The target is an HxlR-type helix-turn-helix domain protein from Chloroflexota, and the sequence used here may be just one domain of it. The binding site spans helices, strands and loops, mixing arginine and lysine with aromatic and small polar side chains.

Target sequence: MPEACATTPMGRAIRLIGDAWILLIIINLLRGPKRFNELQAFMGHISSKTLTQRLRVLEEMGFVQRRAFLEIPPRVEYHLTEKGQEFGEVIAAIEQFAQKNLSGLVEATKTGEPL

The binder is a 126-residue nanobody, numbered sequentially along its chain rather than by an antibody scheme.

Starting binder: QVQLQESGGGLVQAGGSLRLSCAASGSLSSDSQMGWYRQAPGKEREFVAGILSSGVTDYADSVKGRFTISRDNAKNTVYLQMNSLKPEDTAVYYCAVFPDYRGDDVSEDEDDMDYWGQGTQVTVSS

Structure prediction before any mutation:
């Protein structure tokens, strides 16, 4: 296993894209800000410990911002940053690949550019 | 990295009250959760109450209205005031901590808790 691949920008991207929880968080936040419990509900069986860890990584990398609102009771939301929004192109490419190759049928009429 | 010490357990008659305390050594994040679980003989450990550093609380249905959880963030100490005690409250009570929790509502999942106290016995006689 080459260590040089693991330390490059491409290697770091592969580790992010290869983490299904990271991708699911991004997919949900592309649709707007979410509370922790809303993310957890959309993502099915993710534990609070795992979701906490993944959100922390995304915050540290500058993809996600945690916002605490002064309310009663207190509310916390997670937002994509401008940097995080750039993941949208990666998600769109995954969606196109999945539609073409993983739907169980090949769409015979699709010949054009991505939507 | 965090050590927990419970106190306040003991023997009490039904209808009585006890106050449990749990002091945490070490640093907790501003978002941490502290709470209490209990295990009666022959039963699985169950969630009792939890509290976030923000003050948000949650309780098991079986203890609502009788138990009150509170927290002193300056002392890293969580308290459980147990009133109107019943024989079915007899159990070992465990303090538990989720030190870096990022949610805004209490987690009841014991697998999320990273640190556990050794437990304190509460016995309620009829």

Nothing here is measured: every structure and every effect on binding is a prediction. Each design is compared with the parent sequence, meaning the best one so far.

## Design 1: Y101Q

Y101Q is predicted to hurt binding. In the parent sequence, this CDR3 tyrosine packs against target F36 and S48. Glutamine probably cannot replace the ring's broad surface, and the model no longer places the binder reliably.

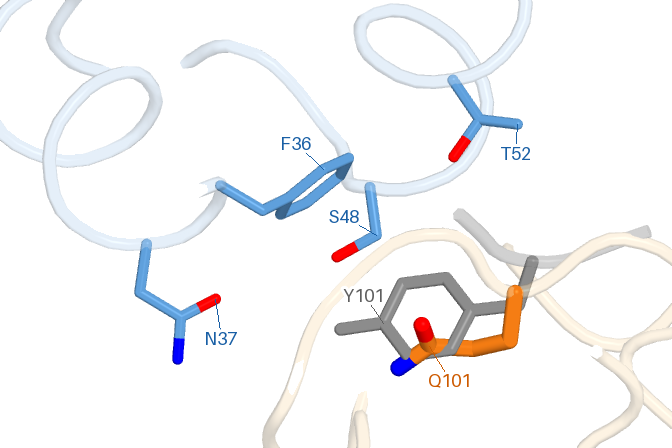
Y101Q beside target F36, N37, S48 and T52, with the old side chain gray, the new one orange and target residues blue. In every panel, a dashed line is a polar contact in that particular model; the discussion ignores those that don't recur across predictions.

## Design 2: D104W

The binder bearing D104W falls far short of the parent sequence in the model. D104, in CDR3, forms a salt bridge with target R35 and a hydrogen bond to the backbone of V76. Bulky, neutral tryptophan is a poor substitute for that chemistry, and no dependable pose emerges.

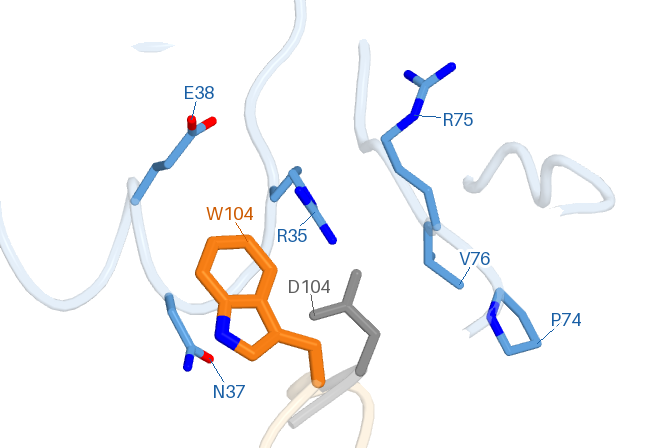
D104W near target R35, N37, V76 and their neighbors.

## Design 3: D31P + D112F + D114Q

Versus the parent sequence, D31P + D112F + D114Q is predicted to bind far worse. D31 in CDR1 pairs with target R66, while CDR3's D112 touches S48 and K49 and D114 pairs with K49. Removing these acids opposite a basic surface plausibly costs attraction, but the pose is uncertain and no single substitution can be blamed.

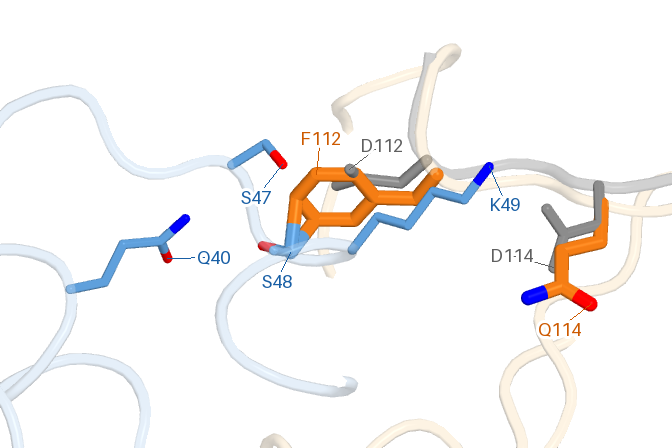
D112F and D114Q near target Q40, S47, S48 and K49.

## Design 4: D31E + R102W

D31E + R102W makes the binder bind better in the model. R102 in CDR3 had a salt bridge with target E59 but sat close to the like charges of R56 and R66. W102 removes that repulsion, keeps the backbone hydrogen bonds to T52 and Y78, and extends its packing from F36 and T52 to L55, R56, E59, R66 and Y78.

E31 keeps the R66 salt bridge and adds packing there. The tryptophan looks like the larger change, though neither is tested alone. Both carry forward.

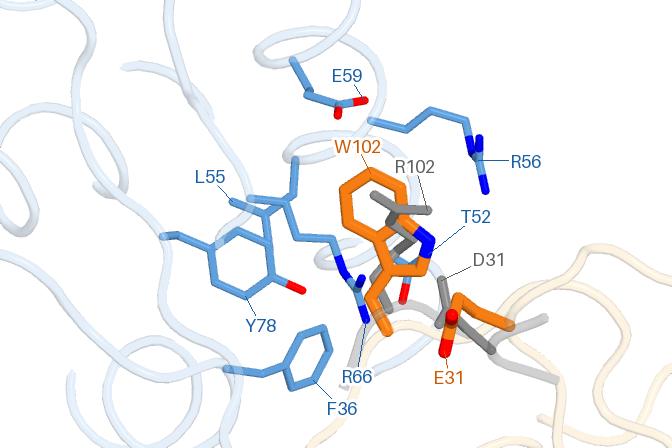
R102W and D31E among target F36, T52, L55, R56, E59, R66 and Y78.

## Design 5: D100E

D100E helps predicted binding. In the current parent sequence, CDR3's D100 forms a salt bridge with target R56. Glutamate keeps it and also packs against T52, suggesting that the extra methylene fits this helix better. E100 is kept.

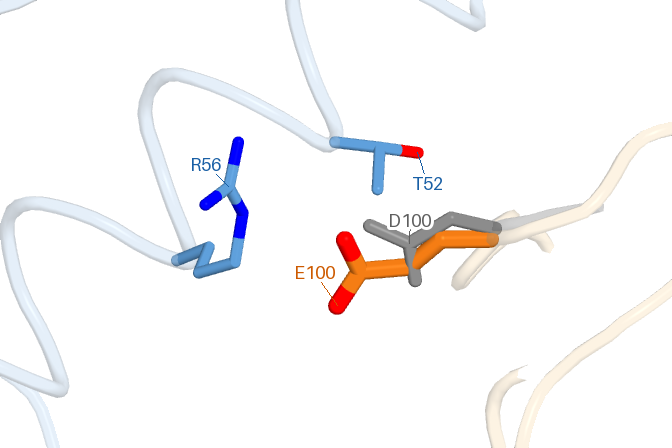
D100E beside target T52 and R56.

## Design 6: F98V + D104Y + D114F

The binder bearing F98V + D104Y + D114F is predicted to underperform the parent sequence by a wide margin. Valine shrinks the CDR3 side chain lying against target S48 and K49, while the new aromatics remove the acids paired with R35 and K49. Any of these could explain why the binder finds no settled position.

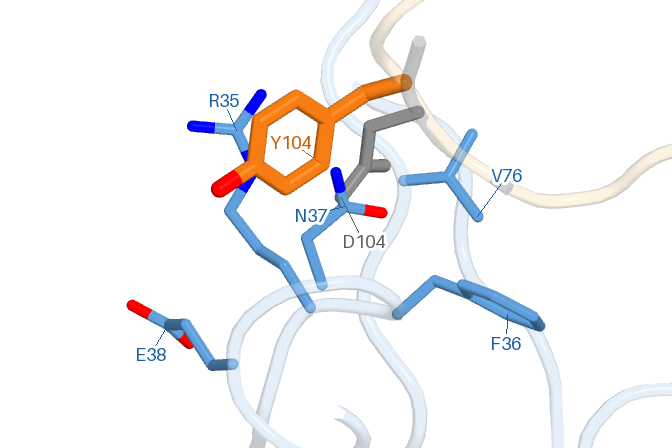
D104Y near target R35, F36, N37, E38 and V76.

## Design 7: E31H

Compared with the parent sequence, E31H is expected to bind worse. Histidine still packs against target R66 but loses the salt bridge, so charge seems to matter more than contact alone. The binder's E100 and D104 also lose some contacts.

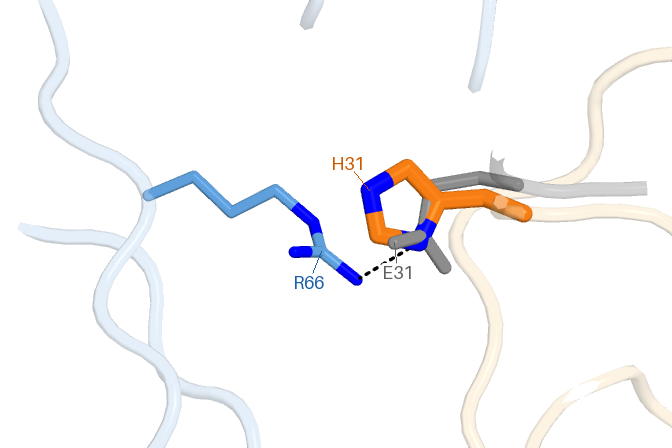
E31H beside target R66.

## Design 8: E100Y + G103Y

E100Y + G103Y makes predicted binding far worse. Y100 gives up the acid that pairs with target R56, and Y103 puts a large ring where a CDR3 glycine only grazes F36 and N37. Lost charge or crowding could be responsible, but the pose is too uncertain to tell.

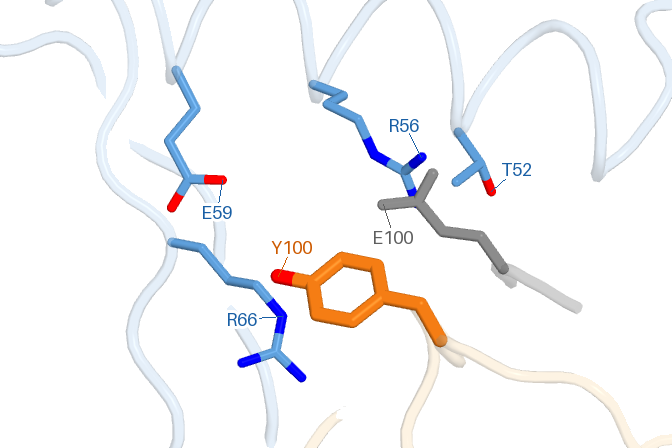
E100Y near target T52, R56, E59 and R66.

## Design 9: D112S

D112S hurts predicted binding badly, leaving no trustworthy pose. In this parent sequence, D112 only brushes target S48 and K49, so its contacts do not explain so large a drop.

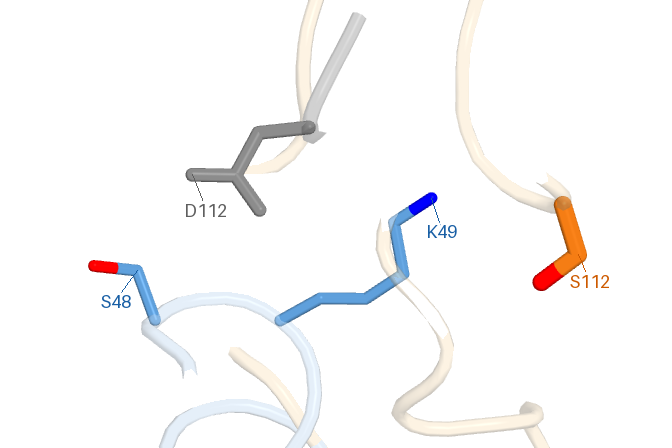
D112S, laid onto the earlier design's pose, beside target S48 and K49.

## Design 10: E31D + D58N + P99Q

The binder bearing E31D + D58N + P99Q outperforms the parent sequence in the model. Position 31 returns to aspartate, keeping the salt bridge with target R66 but losing the packing. Binder positions 58 (CDR2) and 99 (CDR3) make no steady target contact before or after.

The contacts do not account for the gain, although replacing a proline might let CDR3 settle differently. All three substitutions carry forward.

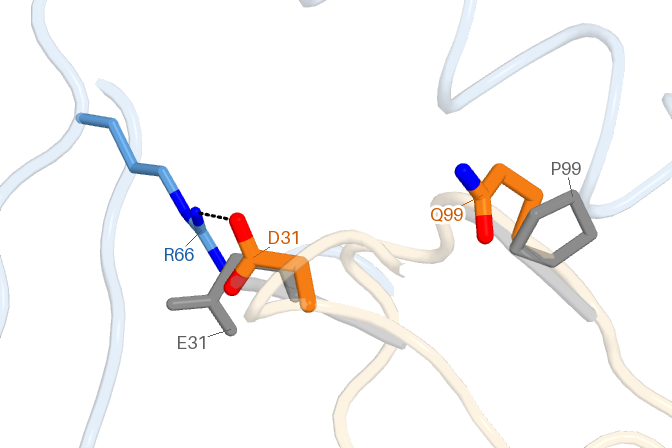
E31D and P99Q, shown with target R66.

## Design 11: D112S

Against the new parent sequence, D112S is predicted to bind better. Here D112 bonds to target K49 through its own backbone, whereas S112 hydrogen-bonds to the backbones of S48 and K49 and packs against K49. Binder S107 gains a hydrogen bond to S48, and D104 shifts from target N37 toward V76.

The same substitution fared far worse in design 9, so its value appears to depend on the surrounding sequence. S112 is kept.

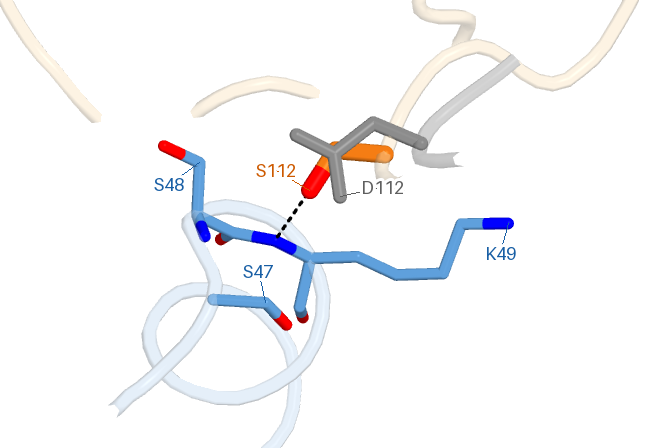
D112S beside target S47, S48 and K49.

## Design 12: F98Y + D104G

F98Y + D104G leaves the binder binding far worse in the model, with no clear pose. Tyrosine adds a hydroxyl to the ring resting on target S48 and K49. Glycine removes the side chain that pairs with R35 and packs against R75 and V76. Design 2 makes the loss of D104 a likely cause, but F98Y may contribute.

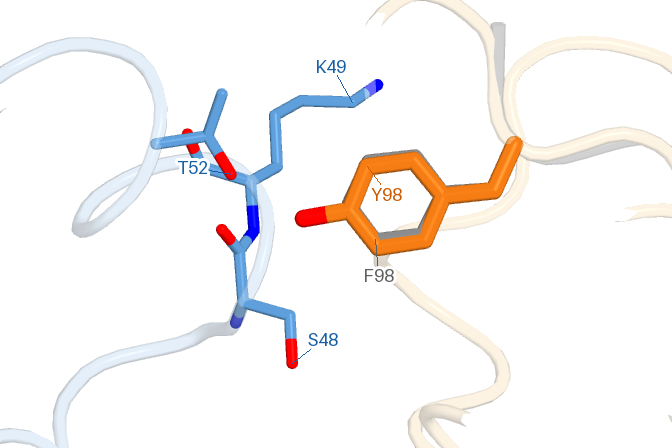
F98Y, laid onto the earlier design's pose, near target S48, K49 and T52.

## Design 13: E100K + G103A

E100K + G103A is predicted to harm binding greatly. K100 still touches target R56, but a like charge replaces the salt bridge. A103 packs against target F36, while binder W102 loses its F36 packing and T52 hydrogen bond, and Y101 leaves S48. Either the charge reversal or the added methyl could be displacing the loop.

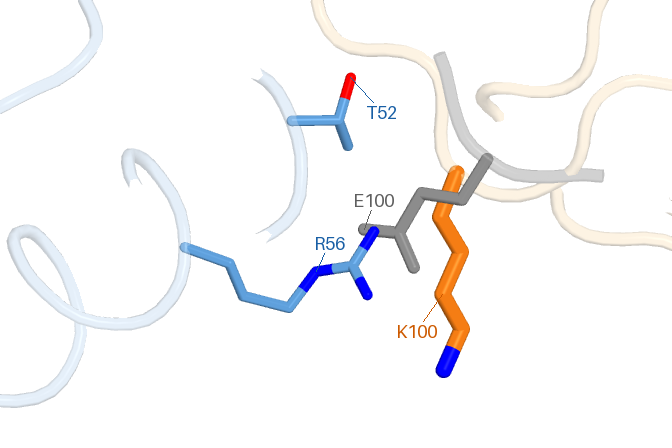
E100K beside target T52 and R56.

## Design 14: Y101V

The binder bearing Y101V trails the parent sequence by a large predicted margin. Valine loses the packing on target F36 and S48 and only skims R66. Despite a new hydrogen bond from binder D109 to S48, the D31 salt bridge and W102's bond to T52 disappear. Together with design 1, this suggests the ring helps seat the whole interface.

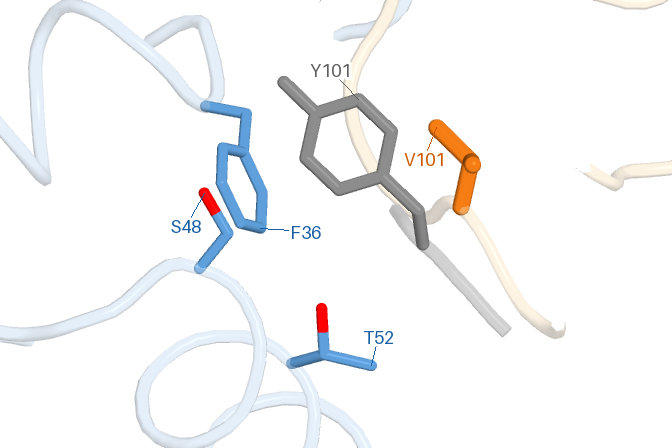
Y101V near target F36, S48 and T52.

## Design 15: S54A + D104P + D109E

Versus the parent sequence, S54A + D104P + D109E is expected to bind far worse. A54 in CDR2 loses touch with target P74. P104 packs against F36 and N37 but gives up the R35 salt bridge and V76 hydrogen bond. E109 in CDR3 adds contact with S48, yet binder S107 and S112 lose their bonds to that residue. Losing D104 is again a plausible cause, though not an isolated one.

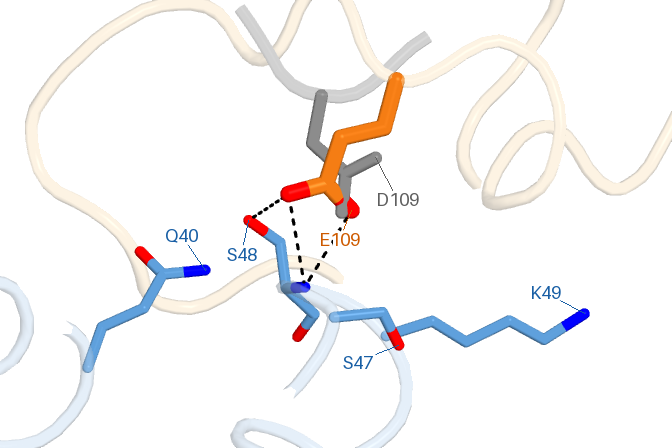
D109E near target Q40, S47, S48 and K49.

## Design 16: D31Y + D105W + S107Y

D31Y + D105W + S107Y makes modelled binding far worse, and the binder's placement becomes unreliable. Large aromatics replace the acid paired with target R66 and the small CDR3 residues hydrogen-bonded to N37 and S48. These polar spots may not suit such bulk.

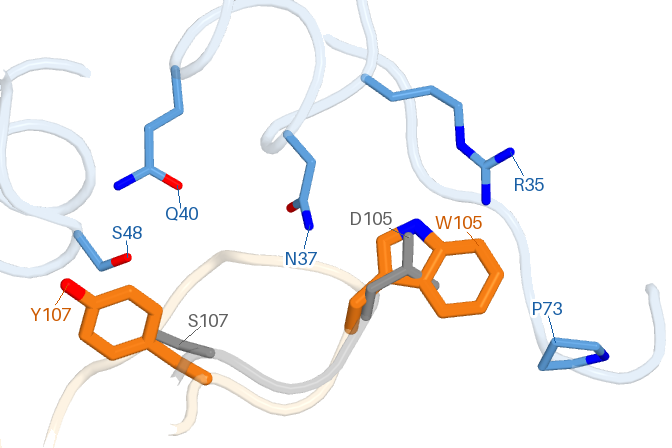
S107Y and D105W near target R35, N37, Q40, S48 and P73.

## What this target wants

The best sequence is design 11, which carries D58N + P99Q + D100E + R102W + D112S. It is predicted to bind far better than the starting binder, with a confidently modelled interface.

Final binder: QVQLQESGGGLVQAGGSLRLSCAASGSLSSDSQMGWYRQAPGKEREFVAGILSSGVTNYADSVKGRFTISRDNAKNTVYLQMNSLKPEDTAVYYCAVFQEYWGDDVSEDEDSMDYWGQGTQVTVSS

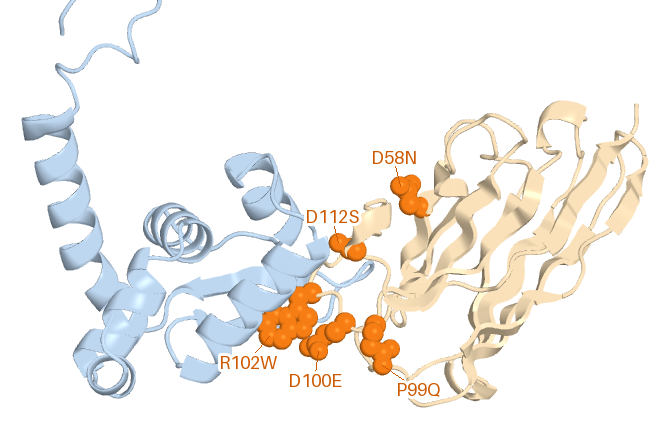
The final complex, with the target pale blue, the binder pale orange and side chains that differ from the start as orange spheres.

The predictions favor an aromatic core in CDR3: tryptophan at binder position 102 spread across the patch around target L55 and Y78, and tyrosine at 101 against F36 and S48. F98 lies on S48 and K49, though it is only ever changed alongside other residues.

Around that core, they favor acids facing the target's basic side chains: aspartate or glutamate at 31 for R66, glutamate at 100 for R56, and aspartate at 104 for R35. D114 pairs with K49, with less direct evidence for its importance. Small polar residues at 105, 107 and 112 supply hydrogen bonds to target N37, S48 and K49, but serine at 112 helps only once E31D + D58N + P99Q is in place.

The predictions argue against replacing D104, shrinking Y101, removing the acid at 31, or putting positive charge near target R56 and R66. Designs that enlarge G103 or put aromatics in place of the surrounding polar residues also fare poorly.